Mutations in an antibody Fv against an HTH hxlR-type domain-containing protein

The target is an HTH hxlR-type domain-containing protein from Hyphomicrobiales, possibly a single domain of it.

Target sequence (residues cited without a prefix): MIWEARRQYARMRKWLPAGKEGKVHRPTENGFATAIKMVSGKWKLDIICELGASPRRFGRLRQSIPAISEKMLTQQLRELEADGLVNRKVHPGSPAKVVYSLTESGSTLCAGAEGLCRWGEQFRCSGQPA

Starting Fv (heavy chain H: and light chain L:, each numbered sequentially): VH: QVQLQESGPGLVKPSETLSLTCTVSGFDINRYYWHWVRQAPGKGLEWLGVIDPFGVTRYNTPFTSRLTISVDTSKNQFSLKLSSVTAADTAVYYCARRDDYALDHWGQGTLVTVSS VL: EIVLTQSPDFQSVTPKEKVTITCRASQSIEYGLHWYQQKPDQSPKLLIKHVSDLESGIPSRFSGSGSGTDFTLTINSLEAEDAATYYCQQSYTRLLTFGQGTKLEIK

This is the structural model for those sequences.
């Protein structure tokens, strides 16, 4: 696990874009710490995963994550937007509809997060007594 | 500025493996999702599958047992292998980039004919 | 699997007229619908993302509308260069599907 994480870290570090305005988030922190901080909210990975399939209206996101409150969903989406992982678009109408989608960075983070999800499911299956 | 170019044999014998490569210019292959789509002569577009930035694939249901998509990051290329081909696999094959949930860049396409 | 059904399959049209093409999804796909144009012997070209967002360089005579299950591509004043086959495509699930296509010819 540590060796696999080191290999993935090396691949991810090589992959990372040059960064806008020449900055990575925290040049003195390793990439794992940065990634964990960006997804550390209780519901952020659920939101990213749901948006990985398709853009979603706010109401559809809430339906897809039944345990999340409207207040918490709003807050988590604001944080994801501030971190450059999620876009927010308003479609005009009566009523107007707000649709969320992943940015390019959000989409690549989603792909990485899905790998972690698949790994974690192996432990859930093996941790359940027959 | 963005270029995707399919390459590979234009003629494949039945029961053999169709093998194509898409060479990507202008983008880092590790930052996007890369798709294969085909079009039989006179027919519509058929999605085959996708490979993500981490090399994980998803395939259209009819192809799950025959299709392999892979990436070579050192060459900025991704590839298609379709095994056990028949005349029904004769088509123009396109590689494409996904950006913002849509296929915004396409290769020019390469015709592969399955014939004895 | 989400099935997209386009209508009509074929239409012969006069220049300068308004043309509409429809795409109907077998289940709700919200705004996860995109439109492509394919001219003879060419690759598909993305026209519209997310129902109504025109791609850069696409003429303003093209527009898209709809949501849920019913979607429309409109060409407000047809030009000769618009003779092509048009496809809708959904990305609502990770298994992408295309409509069967609508061929437009100039009369």
């Amino acid at each position: 696990m540590i060796w696999e994480a080191r290999r993935q870290y090396a691949r991810m570090r090589k992959w990372l874009p040059a960064g806008k305005e020449g900055k990575v988030h925290r040049p003195t922190e390793n990439g794992f710490a940065t990634a964990i901080k960006m997804v550390s909210g209780k519901w952020k990975l659920d939101i990213i995963c749901e948006l990985g399939a398709s853009p979603r209206r706010f109401g559809r996101l809430r339906q897809s994550i039944p345990a999340i409150s409207e207040k918490m969903l709003t807050q988590q989406l604001r944080e994801l937007e501030a971190d450059g992982l999620v876009n927010r678009k308003v479609h005009p109408g009566s009523p107007a509809k707000v649709v969320y989608s992943l940015t390019e960075s959000g989409s690549t983070l989603c792909a990485g997060a899905e790998g972690l999800c698949r790994w974690g499911e192996q432990f859930r299956c093996s941790g359940q007594p027959a | 500025q963005v270029q995707l170019q399919e390459s590979g044999p234009g003629l494949v014998k039945p029961s053999e493996t169709l093998s194509l490569t898409c060479t990507v210019s202008g983008f880092d292959i590790n930052r996007y999702y890369w798709h294969w789509v085909r079009q039989a002569p006179g027919k519509g577009l058929e999605w085959l599958g996708v490979i993500d930035p981490f090399g994980v694939t998803r395939y259209n249901t009819p192809f799950t047992s025959r299709l392999t998509i892979s990436v070579d990051t050192s060459k900025n290329q991704f590839s298609l292998k379709l095994s056990s081909v028949t005349a029904a696999d004769t088509a123009v094959y396109y590689c494409a980039r996904r950006d913002d949930y849509a296929l915004d860049h396409w290769g020019q396409g390469t015709l592969v004919t399955v014939s004895s | 699997e989400i099935v997209l059904t386009q209508s009509p399959d074929f239409q012969s049209v006069t220049p300068k007229e308004k043309v509409t093409i429809t795409c109907r999804a077998s289940q709700s796909i919200e705004y996860g619908l995109h439109w492509y144009q394919q001219k003879p012997d060419q690759s598909p070209k993305l026209l519209i993302k997310h129902v109504s967002d025109l791609e850069s360089g696409i003429p303003s005579r093209f527009s898209g509308s709809g949501s849920g299950t019913d979607f429309t591509l409109t060409i407000n004043s047809l030009e000769a260069e618009d003779a092509a086959t048009y496809y809708c495509q959904q990305s609502y699930t990770r298994l992408l599907t295309f409509g069967q296509g609508t061929k437009l010819e100039i009369k």

All structures and changes in binding described here come from computation, and none has been measured.

Step 1. H:Asp28→Phe scores about level with the starting design, which remains the incumbent. Neither the acidic nor the aromatic side chain keeps hold of the target from this CDR-H1 position, which probably explains why so different a residue matters so little. Elsewhere, L:Glu30 gains a salt bridge to target Arg57 and L:Tyr92 a hydrogen bond to Arg60, without evident benefit.

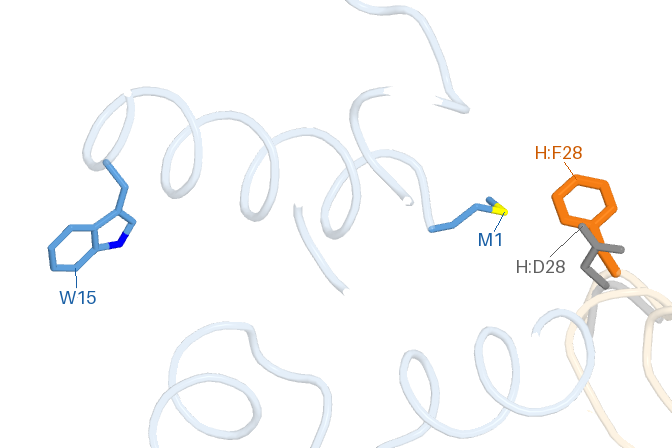
H:Asp28→Phe is shown with target Met1 and Trp15, with the old side chain in gray, the new one in orange and target residues in blue. Dashes in these pictures mark polar contacts in a single prediction; the discussion ignores those that don't recur across predictions.

Step 2. H:Tyr101→Phe comes out behind in the prediction and is dropped. The CDR-H3 tyrosine hydrogen-bonds to the target backbone at Leu51 and Leu102 and rests against Ser54, Pro55 and Ser101. Phenylalanine keeps the ring but lacks the hydroxyl, suggesting that polar anchoring matters here. The mutant complex cannot be modelled reliably, so its contacts are unknown.

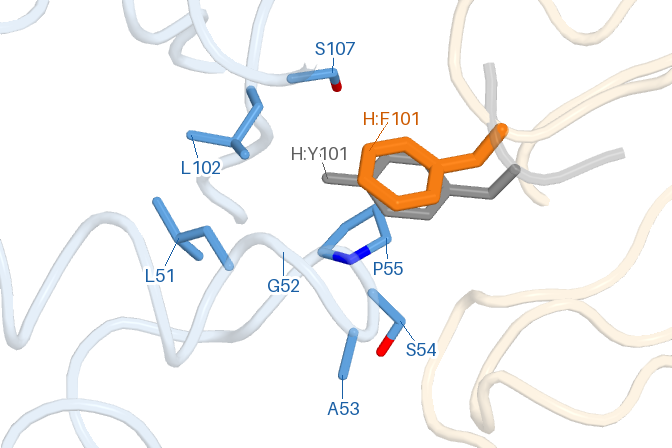
H:Tyr101→Phe is shown with target Leu51 through Pro55, Leu102 and Ser107.

Step 3. H:Asp28→Ser + H:Asn30→Ser is predicted to be harmless but no improvement, so the incumbent stays. H:Asn30 only grazes target Thr108, and neither serine makes a lasting contact. The light-chain interactions gained in step 1 reappear. This stretch of CDR-H1 seems to lie at the margin of the interface.

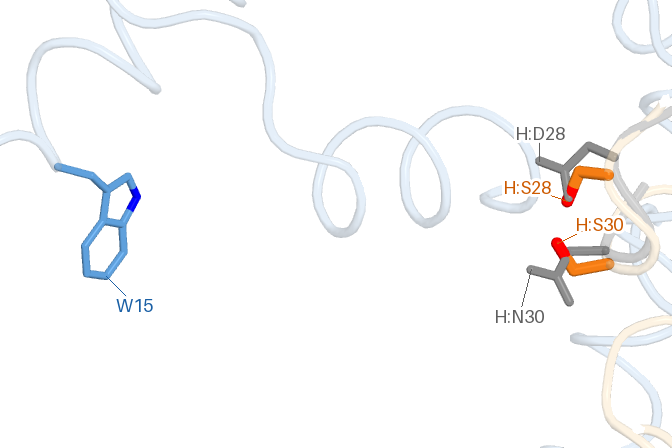
H:Asp28→Ser + H:Asn30→Ser is shown with target Trp15.

Step 4. H:Asp52→Asn scores above the incumbent and replaces it. In CDR-H2, the aspartate lies against target Ala111 with its negative charge close to that of Glu114. Asparagine, similar in size but neutral, keeps the packing and hydrogen-bonds to Glu114 and the Ala111 backbone. The gain plausibly comes from turning a repulsion into hydrogen bonding. H:Tyr33 also shifts from Ser107 to bond with these same partners, while H:Tyr32 loses its packing against Glu104.

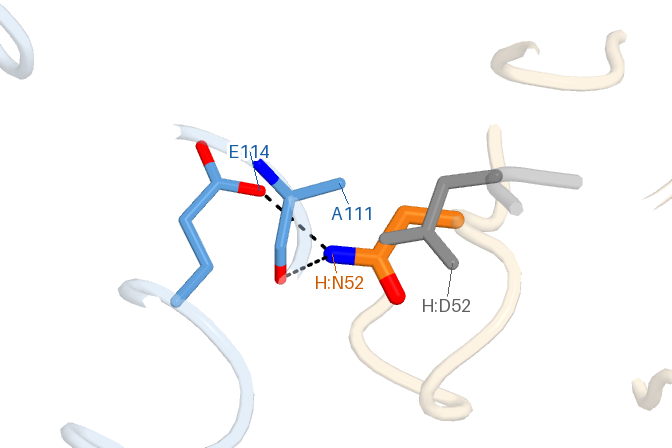
H:Asp52→Asn is shown with target Ala111 and Glu114.

Step 5. With H:Asn52→Asp + H:Gly55→Glu + H:Arg98→Tyr, the Fv is expected to be a much weaker binder, and the incumbent stands. The mutations restore the acid that lay near target Glu114, add another where glycine had no stable contact, and remove an arginine that bonds to the Gly52 backbone. Renewed repulsion may contribute, but the mutant's placement is uncertain and the loss cannot be assigned to any one mutation.

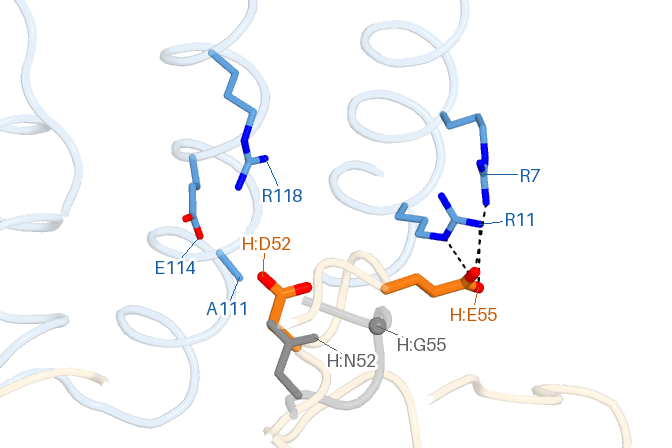
H:Asn52→Asp + H:Gly55→Glu is shown with target Arg7, Arg11, Ala111, Glu114 and Arg118.

Step 6. H:Asp28→Ser + L:Ser91→Leu comes out ahead in the prediction, and both mutations are carried forward. H:Ser28 has no persistent contact, and L:Leu91 in CDR-L3 only brushes target Ala53 and Ser54, as the serine did. Neighboring L:Tyr92 now settles against Ser54, while H:Arg98 and L:Arg94 lose their contacts with Gly52. The bulkier leucine might help to position its loop, but it is not tested alone, and the contacts do not clearly explain the gain.

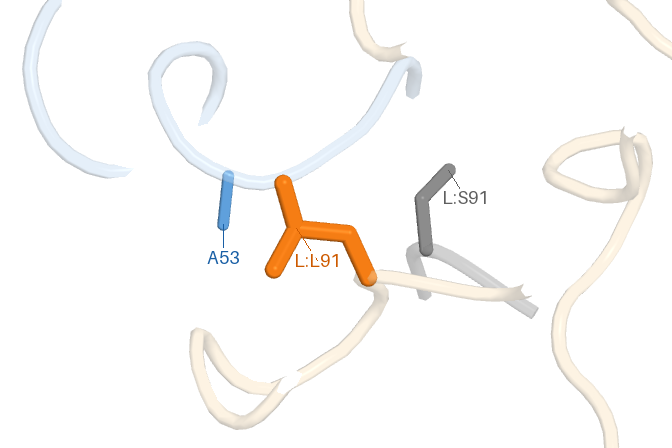
L:Ser91→Leu is shown with target Ala53.

Step 7. H:Tyr101→Trp + L:Tyr31→Leu scores far below the incumbent and is rejected. The larger tryptophan occupies the same site but bonds to the target backbone at Gly52 and Ala53 instead of Leu51 and Leu102. In CDR-L1, leucine retains the tyrosine's contact with His91 and loses that with Val99. Hydrogen bonds from H:Tyr33 to the Ala111 backbone and from L:Tyr92 to Arg56 also disappear. Either mutation, or both, could be responsible.

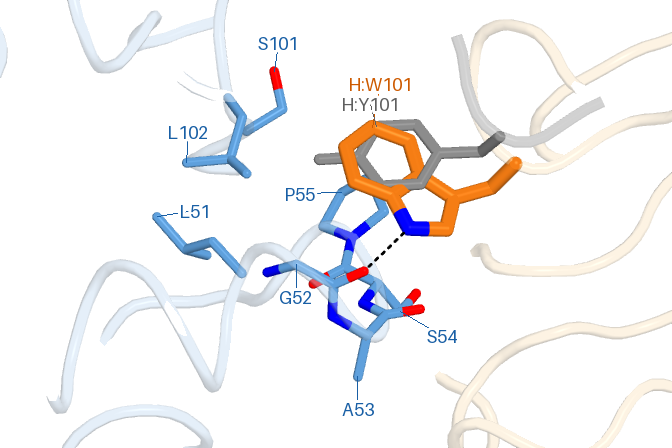
H:Tyr101→Trp is shown with target Leu51 through Pro55, Ser101 and Leu102.

Step 8. L:Tyr31→Gln is predicted to be very harmful and is not kept. Tyrosine spans His91 and Val99 on the target's strands, whereas glutamine lies against His91 alone. This single mutation isolates the position, and suggests that a broad aromatic ring covers the patch in a way that a slim, polar side chain cannot.

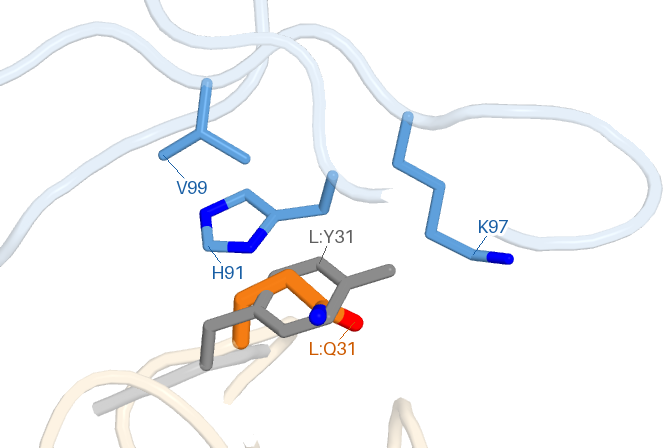
L:Tyr31→Gln is shown with target His91, Lys97 and Val99.

Step 9. H:Val56→Leu + H:Tyr101→Trp falls far behind in the prediction, leaving the incumbent in place. The valine sits against target Glu114 and Arg118, and the tyrosine links the backbones of Leu51 and Leu102. Both replacements are larger and may fit poorly, though no dependable structure is available to show this. Tryptophan also features in the loss at step 7, but is never tested alone.

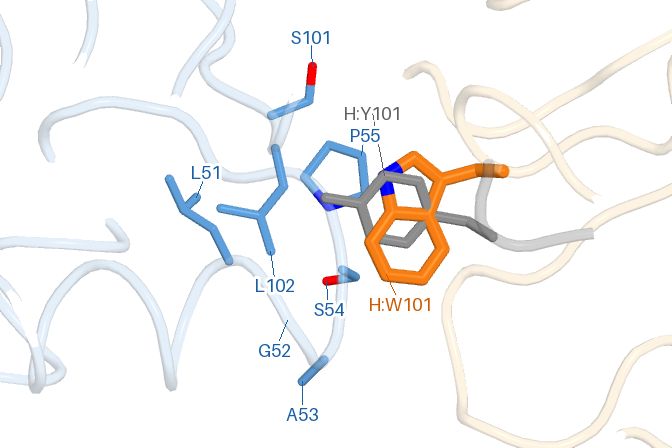
H:Tyr101→Trp is drawn alongside target Leu51 through Pro55, Ser101 and Leu102.

Step 10. H:Arg31→Asn + H:Tyr32→Gly + H:Asp99→Val is expected to give a stronger binder, which becomes the incumbent. Target Glu104 loses its salt bridge with H:Arg31 and its hydrogen bond with H:Tyr32. H:Asn31 instead rests on Thr108, while H:Gly32 and H:Val99 make no sustained contact. L:Arg94 gains a salt bridge to Glu50 but approaches the like-charged Arg56, and L:Tyr92 gives up its Ser54 packing and a hydrogen bond to Arg56. The Glu104 interactions appear dispensable in this combination, but these mixed changes do not reveal which mutation helps.

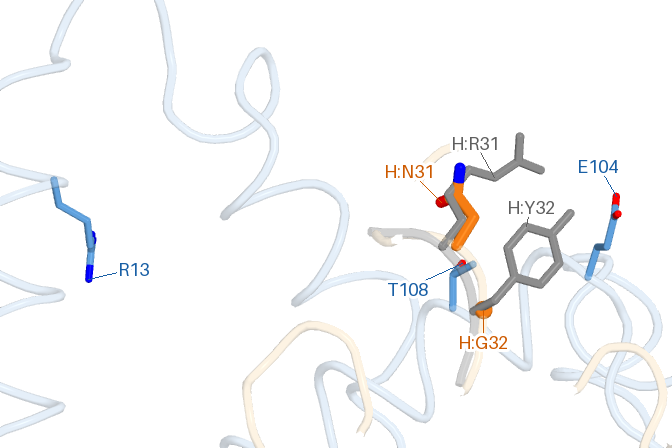
H:Arg31→Asn + H:Tyr32→Gly is shown with target Arg13, Glu104 and Thr108.

Step 11. H:Asn31→Asp + H:Tyr101→His scores below the incumbent and is discarded. The aspartate keeps only a glancing contact with target Thr108. Histidine preserves the hydrogen bond to the Leu51 backbone but loses the bond to Leu102 and the packing against Leu51, perhaps because it is too short to bridge the site. New contacts from H:Arg98 to Gly52 and from H:Val99 to Glu104 and Ser107 do not compensate. The effects of the two mutations cannot be separated.

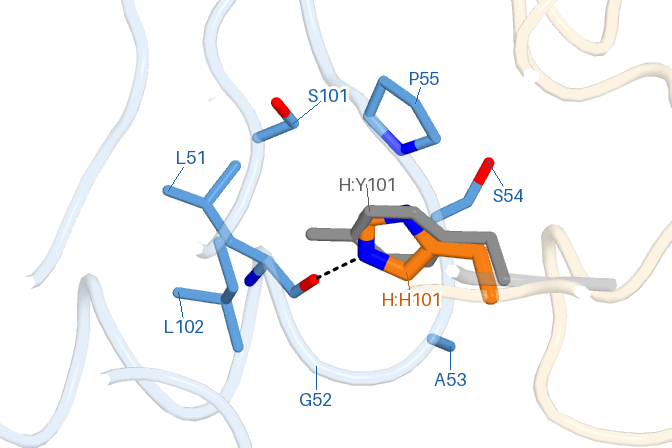
H:Tyr101→His is shown with target Leu51 through Pro55, Ser101 and Leu102.

Step 12. H:Val56→Ser + L:Tyr31→Asn is predicted to be strongly harmful, so the incumbent holds. Serine trades the valine's packing against target Glu114 and Arg118 for a hydrogen bond to Arg118. Asparagine loses His91 and scarcely reaches Val99, and the salt bridge from L:Arg94 to Glu50 breaks. Reduced packing is a likely cause, consistent with step 8, although the serine's share is unknown.

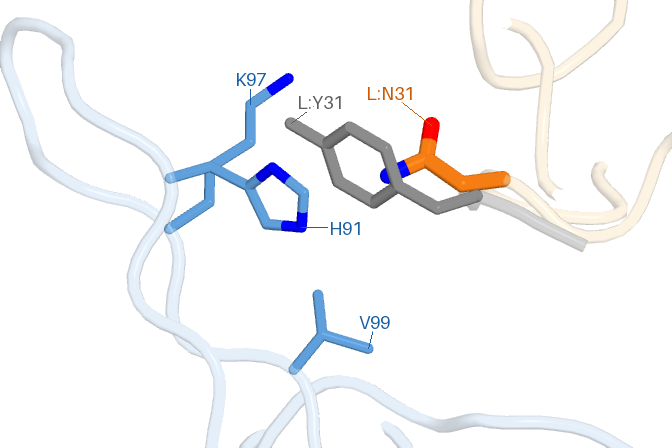
L:Tyr31→Asn is shown with target His91, Lys97 and Val99.

Step 13. The prediction puts H:Gly55→Glu + L:Leu91→Ser behind the incumbent, and neither mutation is kept. The glutamate hydrogen-bonds to target Arg118 through its own backbone, without forming a salt bridge, and the serine only skims Ala53 and Ser54, as leucine does. L:Glu30 loses its packing against Arg56 and its bond to the Arg57 backbone, while L:Arg94 switches from Glu50 to Glu114. Together with step 6, this fits a preference for L:Leu91, but losing the flexible glycine could also be costly.

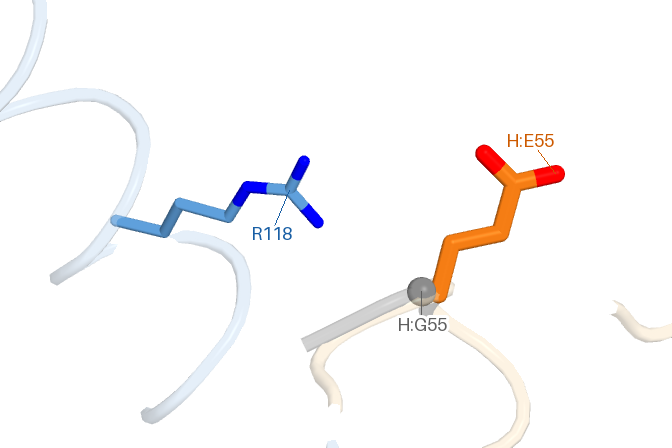
H:Gly55→Glu is shown with target Arg118.

Step 14. H:Tyr101→Leu is expected to make a much weaker binder and is rejected. Leucine has neither the hydroxyl for bonding to the target backbone nor the flat ring that lies along Ala53, Ser54 and Pro55. The mutant cannot be placed on the target with any certainty, but losing both features plausibly accounts for the large drop.

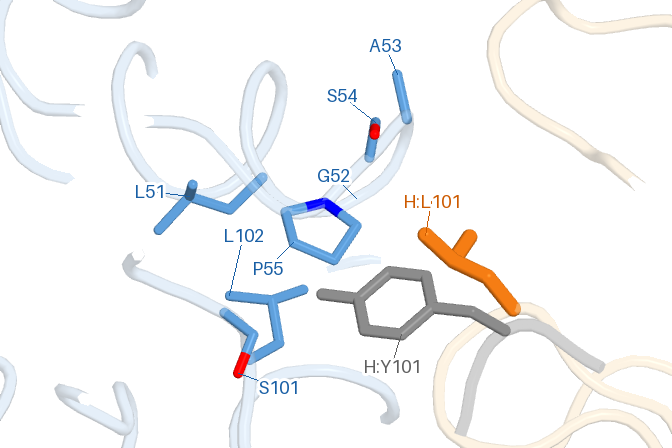
H:Tyr101→Leu is shown with target Leu51 through Pro55, Ser101 and Leu102.

The best design is the incumbent from step 10, which scores far above the start and has a confidently predicted interface. It carries H:Asp28→Ser + H:Arg31→Asn + H:Tyr32→Gly + H:Asp52→Asn + H:Asp99→Val + L:Ser91→Leu.

Final Fv sequence: VH: QVQLQESGPGLVKPSETLSLTCTVSGFSINNGYWHWVRQAPGKGLEWLGVINPFGVTRYNTPFTSRLTISVDTSKNQFSLKLSSVTAADTAVYYCARRVDYALDHWGQGTLVTVSS VL: EIVLTQSPDFQSVTPKEKVTITCRASQSIEYGLHWYQQKPDQSPKLLIKHVSDLESGIPSRFSGSGSGTDFTLTINSLEAEDAATYYCQQLYTRLLTFGQGTKLEIK

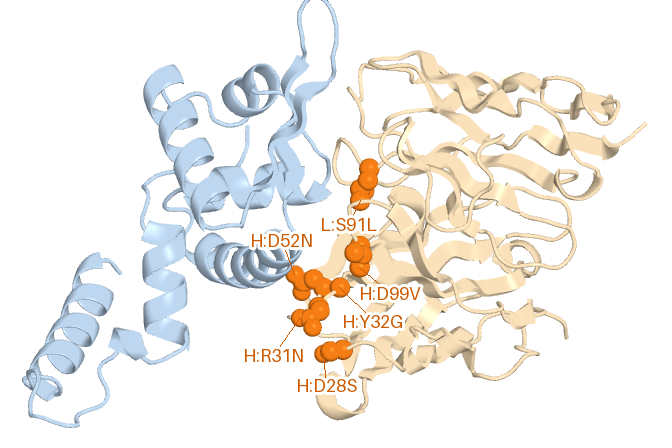
The whole final complex is shown with the target in pale blue, the binder in pale orange and side chains that differ from the start as orange spheres.

Against this target, the predictions favor tyrosines at H:101 and L:31. H:Tyr101 lays its ring along target Ala53 to Pro55 and bonds to the backbone at Leu51 and Leu102, while L:Tyr31 covers His91 and Val99. Facing the helix at Ala111 and Glu114, they favor a neutral hydrogen-bond donor, H:Asn52, supported by H:Tyr33.

Around these, the final model places the hydrophobic H:Phe54 against Ala111 and Gly112, and H:Val56 against Glu114 and Arg118. It also matches charges, with L:Glu30 beside Arg56, Arg57 and Arg60, L:Asp53 paired with Lys89, and L:Arg94 with Glu50, although none of these positions is tested alone. L:Leu91 and the group of H:Asn31, H:Gly32 and H:Val99 are supported only as parts of combinations, and H:28 appears tolerant. The predictions argue against an acid at H:52 next to target Glu114, and against replacing H:Tyr101 or L:Tyr31, with even phenylalanine falling short at H:101.